The surface this binder covers is mostly β-strand, with exposed tyrosines lying among charged and polar side chains. It belongs to a single-stranded DNA-binding protein from Prevotellaceae, and the sequence may represent just one domain.

Target: MNKVMLIGNVGKEPDVRYYDADQCVAKVTLATTERGYVLKNGTKVPDRTDWHSLVFYRQLAKIVEQYVHKGDKLYVEGRLRYNTYDDQQGRRHYVTEIQVENLELLTPKPKPAAEESKATKPASPKQGIDEELPF

Starting design, a helical minibinder of 82 residues: GSEELVDEAFYLHFRLDKYFEENGEDGSEEARSILNFAYNELIEYDPEYARRLRSLIDRGDLRAARDIVLSFARDYASRLNQ

Computed backbone of the complex, before any changes:
């Protein structure tokens, strides 16, 4: 069995390429964060963020192109794939990539810009964050 | 399977396109590394494509070599629809 399941946030706009109507490739960088804690002796362990390379093919890549943006929260399932690349200095890098097999969009969709002009009609809150949100 | 091979070939071409878009010139170690990987995978499935690819890599025509990877991917994608 080769299975990976992740929930995280998209690090930058997806890189997407269409080859034809049915052939599309997308690459997404996804961040996962483990919360830090405090040891009994008072030592603080900081938050830990890991970066994952996700590769999407065909219909899943089309969904990424249409609906996935920087900062979005995703659930993904897939398989580990191992790859290499050489940088411009000729140094070889070994990377683990995830071939995505299932995708769920977890970020609520904001209203369009026309709805934002409507949002300028509510009276402005004048106080703290909670008091600023009655609208 | 054949679908996995097609996916890999398009992804290798994707990587080559991104490399050339970002760097602008042929002859880099990174482009050669990707193309040599494609050569090894293609020889298992189609020796004629692999020989064409090797010839172009050896001559340093790395953009034409990239185009062979795309031609392979498209050819095999069309075979899956038969």
């Amino acid at each position: 069995m080769n299975k990976v399941m992740l929930i995280g946030n998209v690090g930058k706009e997806p890189d997407v390429r269409y080859y034809d109507a049915d052939q599309c490739v997308a690459k997404v960088t996804l961040a996962t964060t483990e919360r830090g804690y405090v040891l009994k002796n008072g030592t603080k362990v900081p938050d830990r963020t890991d970066w994952h390379s996700l590769v999407f093919y065909r219909q899943l890549a089309k969904i990424v192109e249409q609906y996935v943006h920087k900062g979005d929260k995703l659930y993904v399932e897939g398989r580990l794939r191992y790859n290499t690349y050489d940088d411009q200095q000729g140094r070889r890098h070994y990377v683990t990539e995830i071939q995505v097999e299932n995708l769920e969009l977890l970020t609520p969709k904001p209203k369009p810009a026309a709805e934002e002009s409507k949002a300028t009609k509510p009276a402005s809150p004048k106080q703290g964050i909670d008091e600023e949100l009655p609208f | 399977g054949s679908e996995e091979l097609v996916d890999e070939a398009f992804y290798l071409h994707f990587r080559l396109d991104k490399y050339f878009e970002e760097n602008g010139e042929d002859g880099s170690e990174e482009a050669r590394s990707i193309l040599n990987f494609a050569y090894n995978e293609l020889i298992e499935y189609d020796p004629e494509y692999a020989r064409r690819l090797r010839s172009l890599i050896d001559r340093g025509d790395l953009r034409a070599a990239r185009d062979i990877v795309l031609s392979f991917a498209r050819d095999y994608a069309s075979r899956l629809n038969q």

Nothing here is measured in an experiment; structures and binding effects alike are computational predictions. Each step mutates the working design, meaning the best binder so far.

Problem: Should Asn23 to Tyr and Leu62 to Phe go into the working design?

Solution: They are optional, since predicted binding seems unaffected. Neither original residue touches the target steadily. Tyr23, on helix 1, reaches the target's Gln88 without evident benefit, while Phe62, on helix 4, finds no partner. The starting design stays.

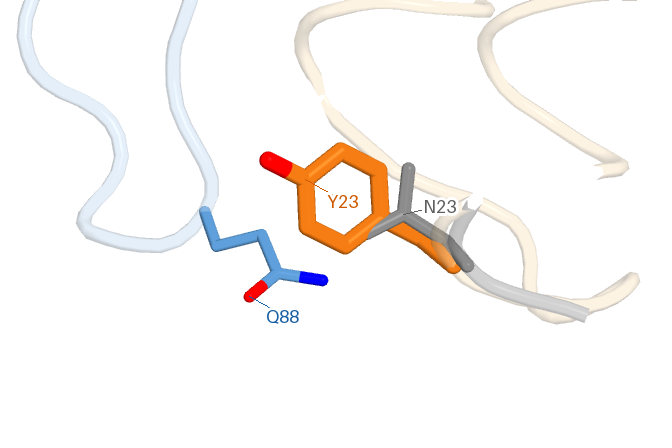
Asn23 to Tyr beside target Gln88, with the old side chain gray, the new one orange and the target's residue blue. Only one of the repeated predictions is pictured each time, with dashes for its possible hydrogen bonds; the text follows the consensus of the predictions, so the two can differ.

Problem: Could Glu4 to Trp and Arg15 to Ser boost affinity for the target?

Solution: No, predicted binding falls sharply. On helix 1, Glu4 forms salt bridges with the target's Arg79 and Arg81, and Arg15 grazes its Asn83. The variant cannot be placed reliably on the target, so neither mutation can be singled out.

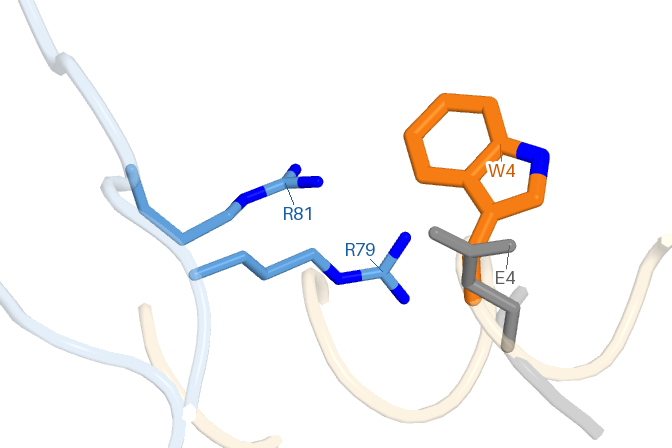
Glu4 to Trp, with target Arg79 and Arg81.

Problem: Judge the variant with Glu3 to Met and Asp17 to His: does binding drop?

Solution: Yes, it is predicted to drop steeply. The binder's Glu3 pairs with target Arg58, and its Asp17 with target Arg17. Removing both acids from helix 1 may cost too much attraction, though no dependable pose emerges to confirm this.

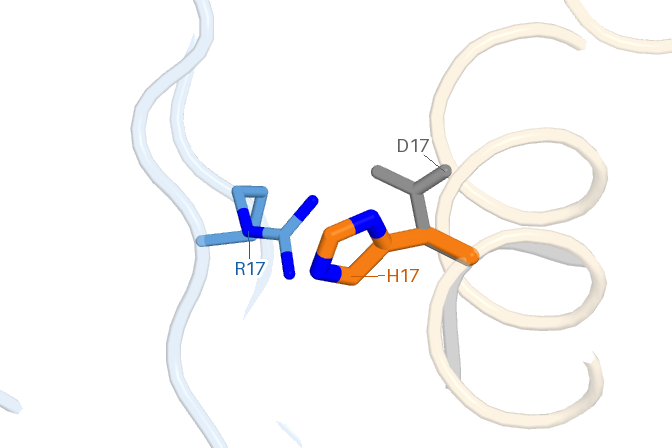
Asp17 to His near target Arg17, with the variant laid onto the earlier design's pose.

Problem: Do Glu4 to Leu and Phe14 to Tyr strengthen or weaken the complex?

Solution: They greatly weaken the modelled complex, leaving its arrangement uncertain. Leucine cannot keep Glu4's salt bridges. The binder's Phe14 nestles against target Asp15, Val16, Arg17, Val25 and Lys27, where an added hydroxyl might not fit, but either mutation could be responsible.

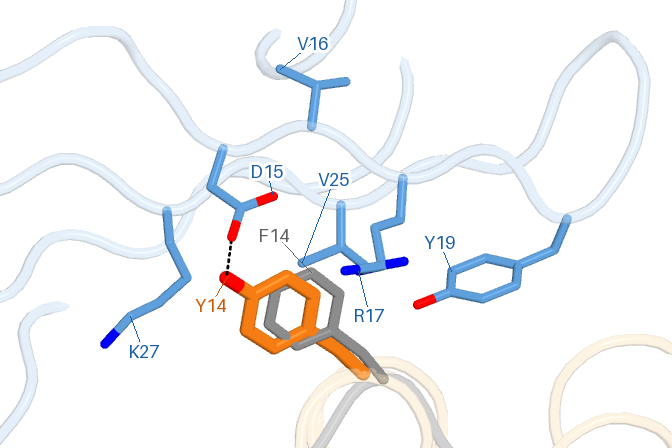
Phe14 to Tyr among target Asp15, Val16, Arg17, Tyr19, Val25 and Lys27.

Problem: If the working design acquires His13 to Ala and Tyr19 to His, which way does binding move?

Solution: Upward, the prediction says, and both mutations are carried forward. His13 rests against the target's Tyr19 and hydrogen-bonds to it; Ala13 still touches that ring and bonds through its backbone. The binder's own residue 19, also on helix 1, makes no lasting contact before or after.

Target Tyr19 loses a backbone hydrogen bond from binder Phe10 but gains packing from Phe14 and a hydrogen bond from Asp17, while binder Arg74 gains a salt bridge to target Asp20. The smaller alanine may let the tyrosine settle against the helix, although neither mutation is tested alone.

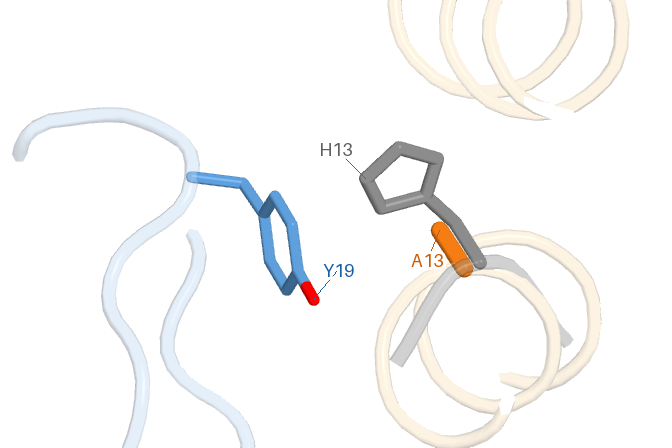
His13 to Ala beside target Tyr19.

Problem: Should Arg15 to Met be adopted?

Solution: No; it seems to undermine computed binding. The binder's Arg15 brushes target Asn83, Thr84 and Tyr85, whereas methionine holds no steady contact. That tyrosine also loses binder Glu30 and gains Phe37. A polar side chain may suit this polar edge better.

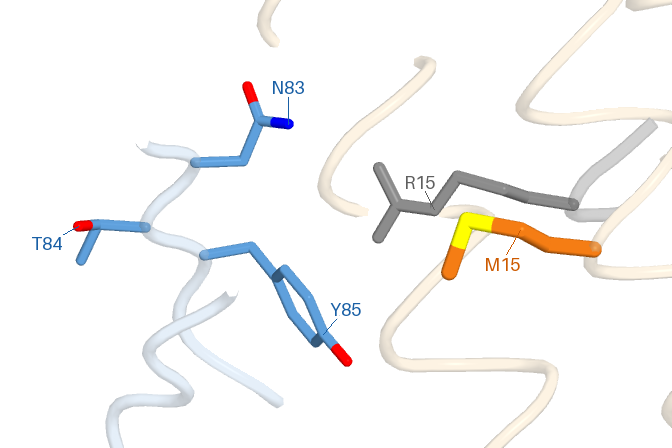
Arg15 to Met, with target Asn83, Thr84 and Tyr85.

Problem: Could Arg74 to Met and Ala77 to Val, both on helix 4, raise affinity?

Solution: No, they are expected to reduce it greatly. Arg74 hydrogen-bonds to the backbone of target Tyr19 and pairs with target Asp20. Methionine can do neither and merely leans on Asp20, while binder residue 77 skims target Gln23 either way. The pose shifts, and binder Glu3 and Glu30 lose their partners. Losing the arginine is the likelier cause, though this step does not isolate it.

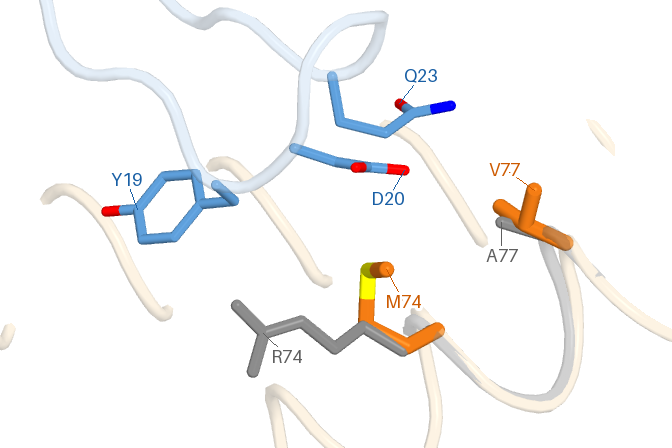
Arg74 to Met and Ala77 to Val, with target Tyr19, Asp20 and Gln23.

Problem: Judge Tyr11 to Phe together with Ser33 to Gln: does binding drop?

Solution: Yes, predicted binding drops. On helix 1, Phe11 keeps the packing against target Val55, Tyr57 and Glu97 but lacks the hydroxyl that bonds to Glu97. On helix 2, Gln33 keeps serine's bond to the backbone of target Asp86, but both it and Glu30 lose touch with target Tyr85. Either loss could matter.

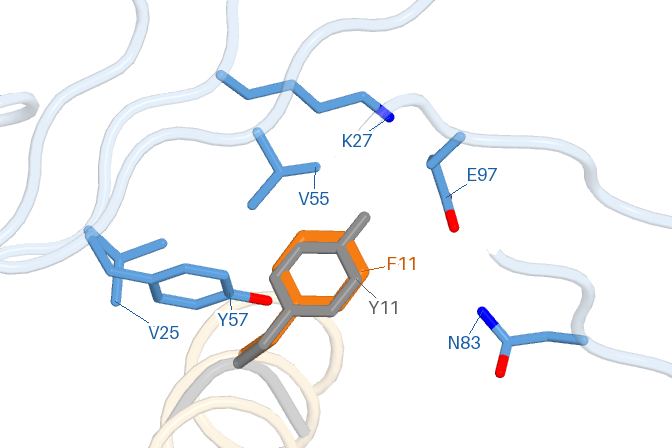
Tyr11 to Phe, with target residues including Val55, Tyr57 and Glu97.

Problem: Do Tyr11 to Asp and Gly27 to Asp favour binding or disfavour it?

Solution: They disfavour it in the model. Asp11 gains a salt bridge to target Lys27 and still meets Tyr57, but it gives up Val55 and puts a negative charge near Glu97. In a binder loop, Asp27 loses glycine's backbone bond to target Gln88. The new salt bridge apparently cannot repay these costs.

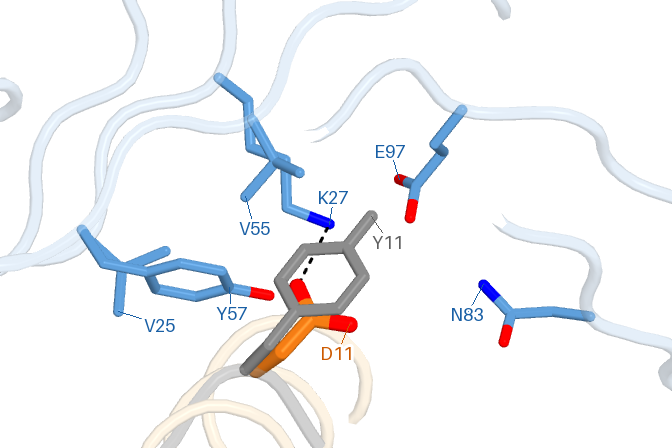
Tyr11 to Asp, with target residues including Lys27, Val55, Tyr57 and Glu97.

Problem: Does Glu4 to Gln strengthen or weaken the complex?

Solution: It is predicted to do neither, so Glu4 stays. Glutamine trades the salt bridges with target Arg79 and Arg81 for a hydrogen bond to target Gln99. Charge seems dispensable here, so the earlier Trp4 and Leu4 variants may suffer from hydrophobic side chains or from their companion mutations.

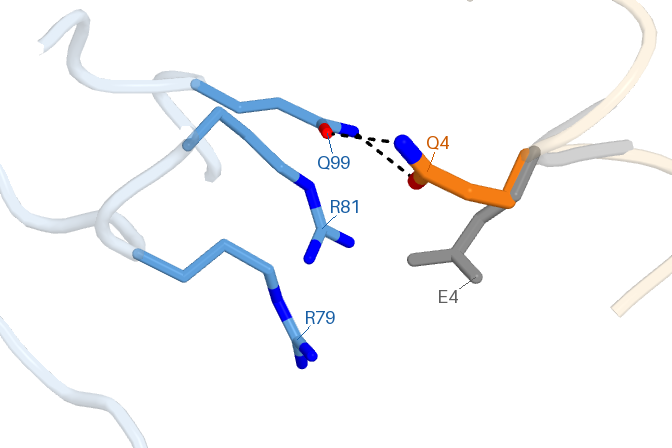
Glu4 to Gln, with target Arg79, Arg81 and Gln99.

Problem: Suppose the working design acquires Asp7 to Pro and Glu30 to Asp: where does binding go?

Solution: Far downward, by prediction. Asp7 lies against target Tyr57 and pairs with Arg58, while Glu30, on helix 2, touches target Tyr85. The variant has no trustworthy pose. Proline removes the charge and, lacking an amide hydrogen, may disrupt helix 1, though the shorter Asp30 could contribute.

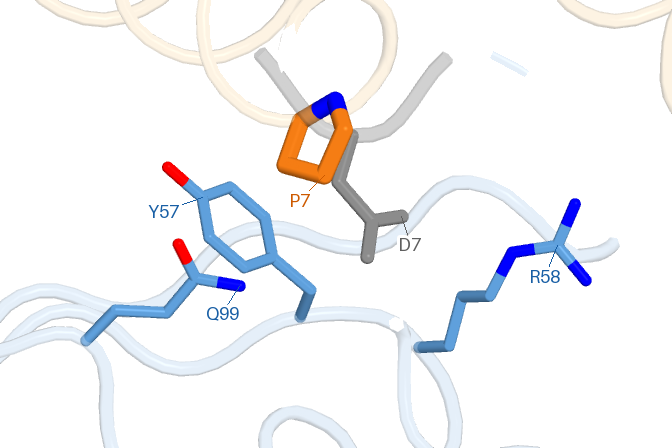
Asp7 to Pro, with target Tyr57, Arg58 and Gln99.

Problem: Do Gly27 to Pro and Tyr39 to His favour binding or disfavour it?

Solution: Neither, it seems from the prediction, and they are left out. Pro27 gives up the backbone bond to target Gln88, and residue 39, on helix 2, has no stable contact in either form. That bond looks expendable, which points toward Asp11 as the trouble in the earlier double-aspartate variant.

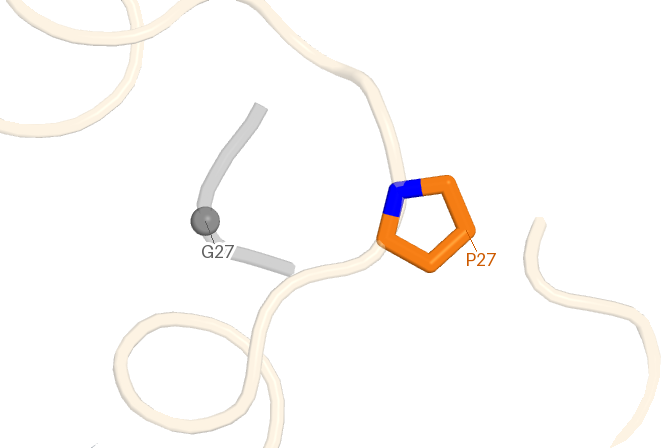
Gly27 to Pro, with the old binder laid onto the new pose and no target residue near enough to draw.

Problem: Should Ser33 to Gly go into the next round?

Solution: It is optional; computed binding holds level, and serine stays. Glycine only grazes target Asp86, losing the hydrogen bond to its backbone and the packing against target Tyr85. These contacts seem to add little, hinting that the missing hydroxyl matters in the earlier Phe11 variant, although glutamine at 33 could carry its own cost.

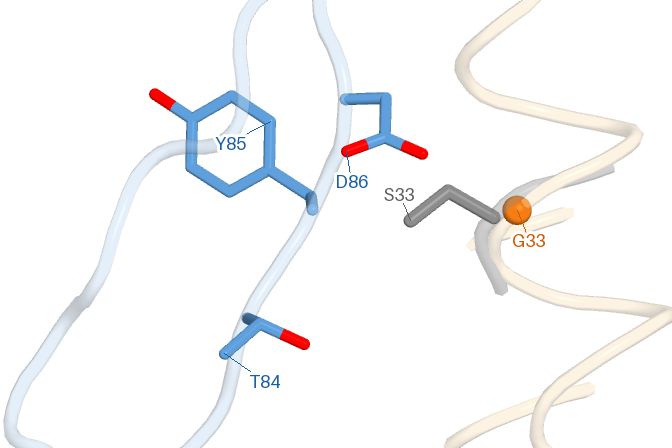
Ser33 to Gly, with target Thr84, Tyr85 and Asp86.

Problem: Could Glu3 to Gln boost affinity?

Solution: Yes, it is predicted to, and it joins the working design. Gln3 lies against target Arg58 as glutamate does, but without the salt bridge, so the contacts do not explain the gain. One possibility is less repulsion among the acids crowded at the start of helix 1.

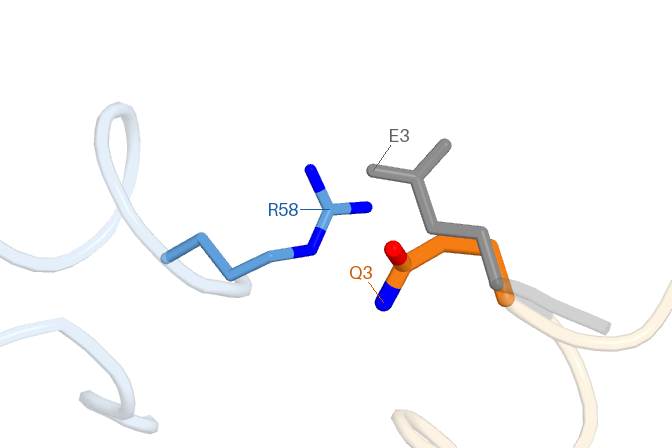
Glu3 to Gln beside target Arg58.

Problem: Judge the Gln3 to Trp variant: does binding drop?

Solution: Yes, modelled binding drops. Tryptophan also rests on target Arg58, but farther along the helix Ala13 loses its backbone bond to target Tyr19. The bulky ring may nudge the helix out of its preferred position.

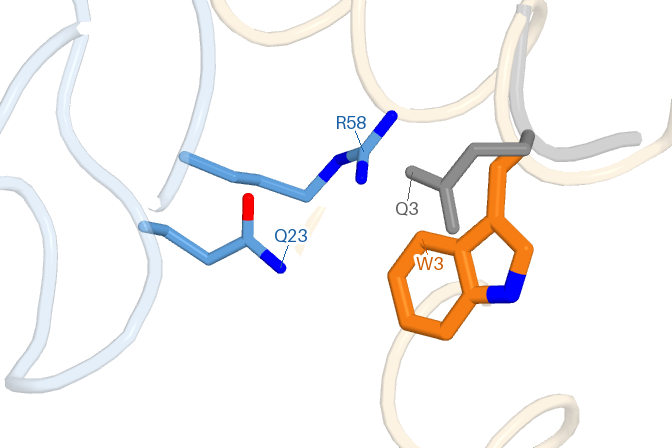
Gln3 to Trp, with target Gln23 and Arg58.

Problem: Do Asp7 to Gln and Ser28 to Tyr strengthen or weaken the complex?

Solution: They weaken it severely in the prediction. Gln7 still meets target Tyr57 and gains a bond to Gln99, but target Arg58 loses both its salt bridge and its contact with binder Gln3. In the binder's loop, residue 28 has no steady partner either way, though Asp26 gains a backbone bond to target Gln88. Both variants lacking Asp7 fare badly, suggesting that its charge matters, but each carries a second mutation.

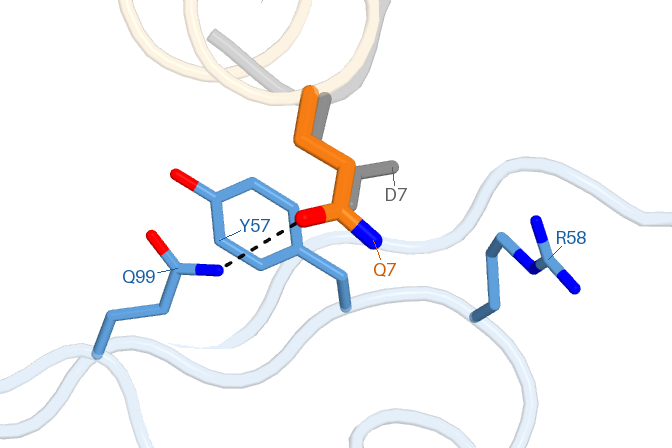
Asp7 to Gln, with target Tyr57, Arg58 and Gln99.

The best design overall carries Glu3 to Gln, His13 to Ala and Tyr19 to His. It is predicted to bind far better than the start, with a confidently modelled interface.

Final design: GSQELVDEAFYLAFRLDKHFEENGEDGSEEARSILNFAYNELIEYDPEYARRLRSLIDRGDLRAARDIVLSFARDYASRLNQ

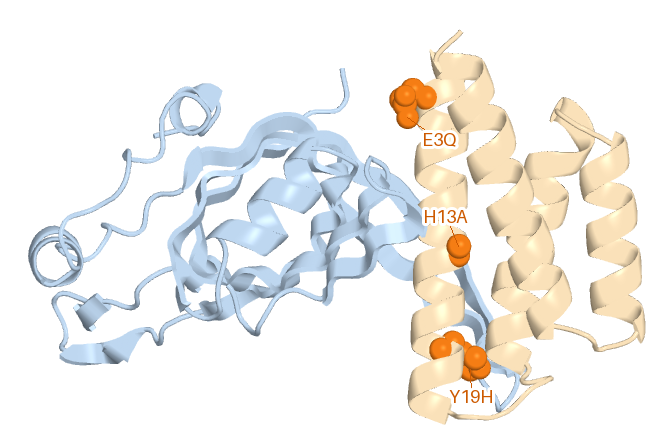
The whole final complex, with the target pale blue, the binder pale orange and the side chains that differ from the start as orange spheres.

Against this target, the predictions favour an interface carried by helix 1, with aromatic residues at its centre. Binder Tyr11 covers target Val55 and Tyr57 and bonds to Glu97, while binder Phe10, Phe14, a small Ala13 and helix 4's Leu70 surround target Tyr19. Around this core they favour complementary charges, especially binder Asp7 for target Arg58 and binder Arg74 for target Asp20, though the evidence comes from paired mutations. Binder Asp17 and Glu21 face target Arg17, Glu8 pairs with target Arg81, and Lys18 with target Asp15.

Not every salt bridge appears necessary: binder position 3 does best with glutamine, and position 4 accepts glutamate or glutamine. Contacts with target Asp86 and Gln88 seem to count for little. The predictions argue against tryptophan at binder position 3 and methionine at 15 and, less directly, against proline within helix 1, an acid at 11 beside target Glu97, or replacing Asp7, Phe14 or Arg74.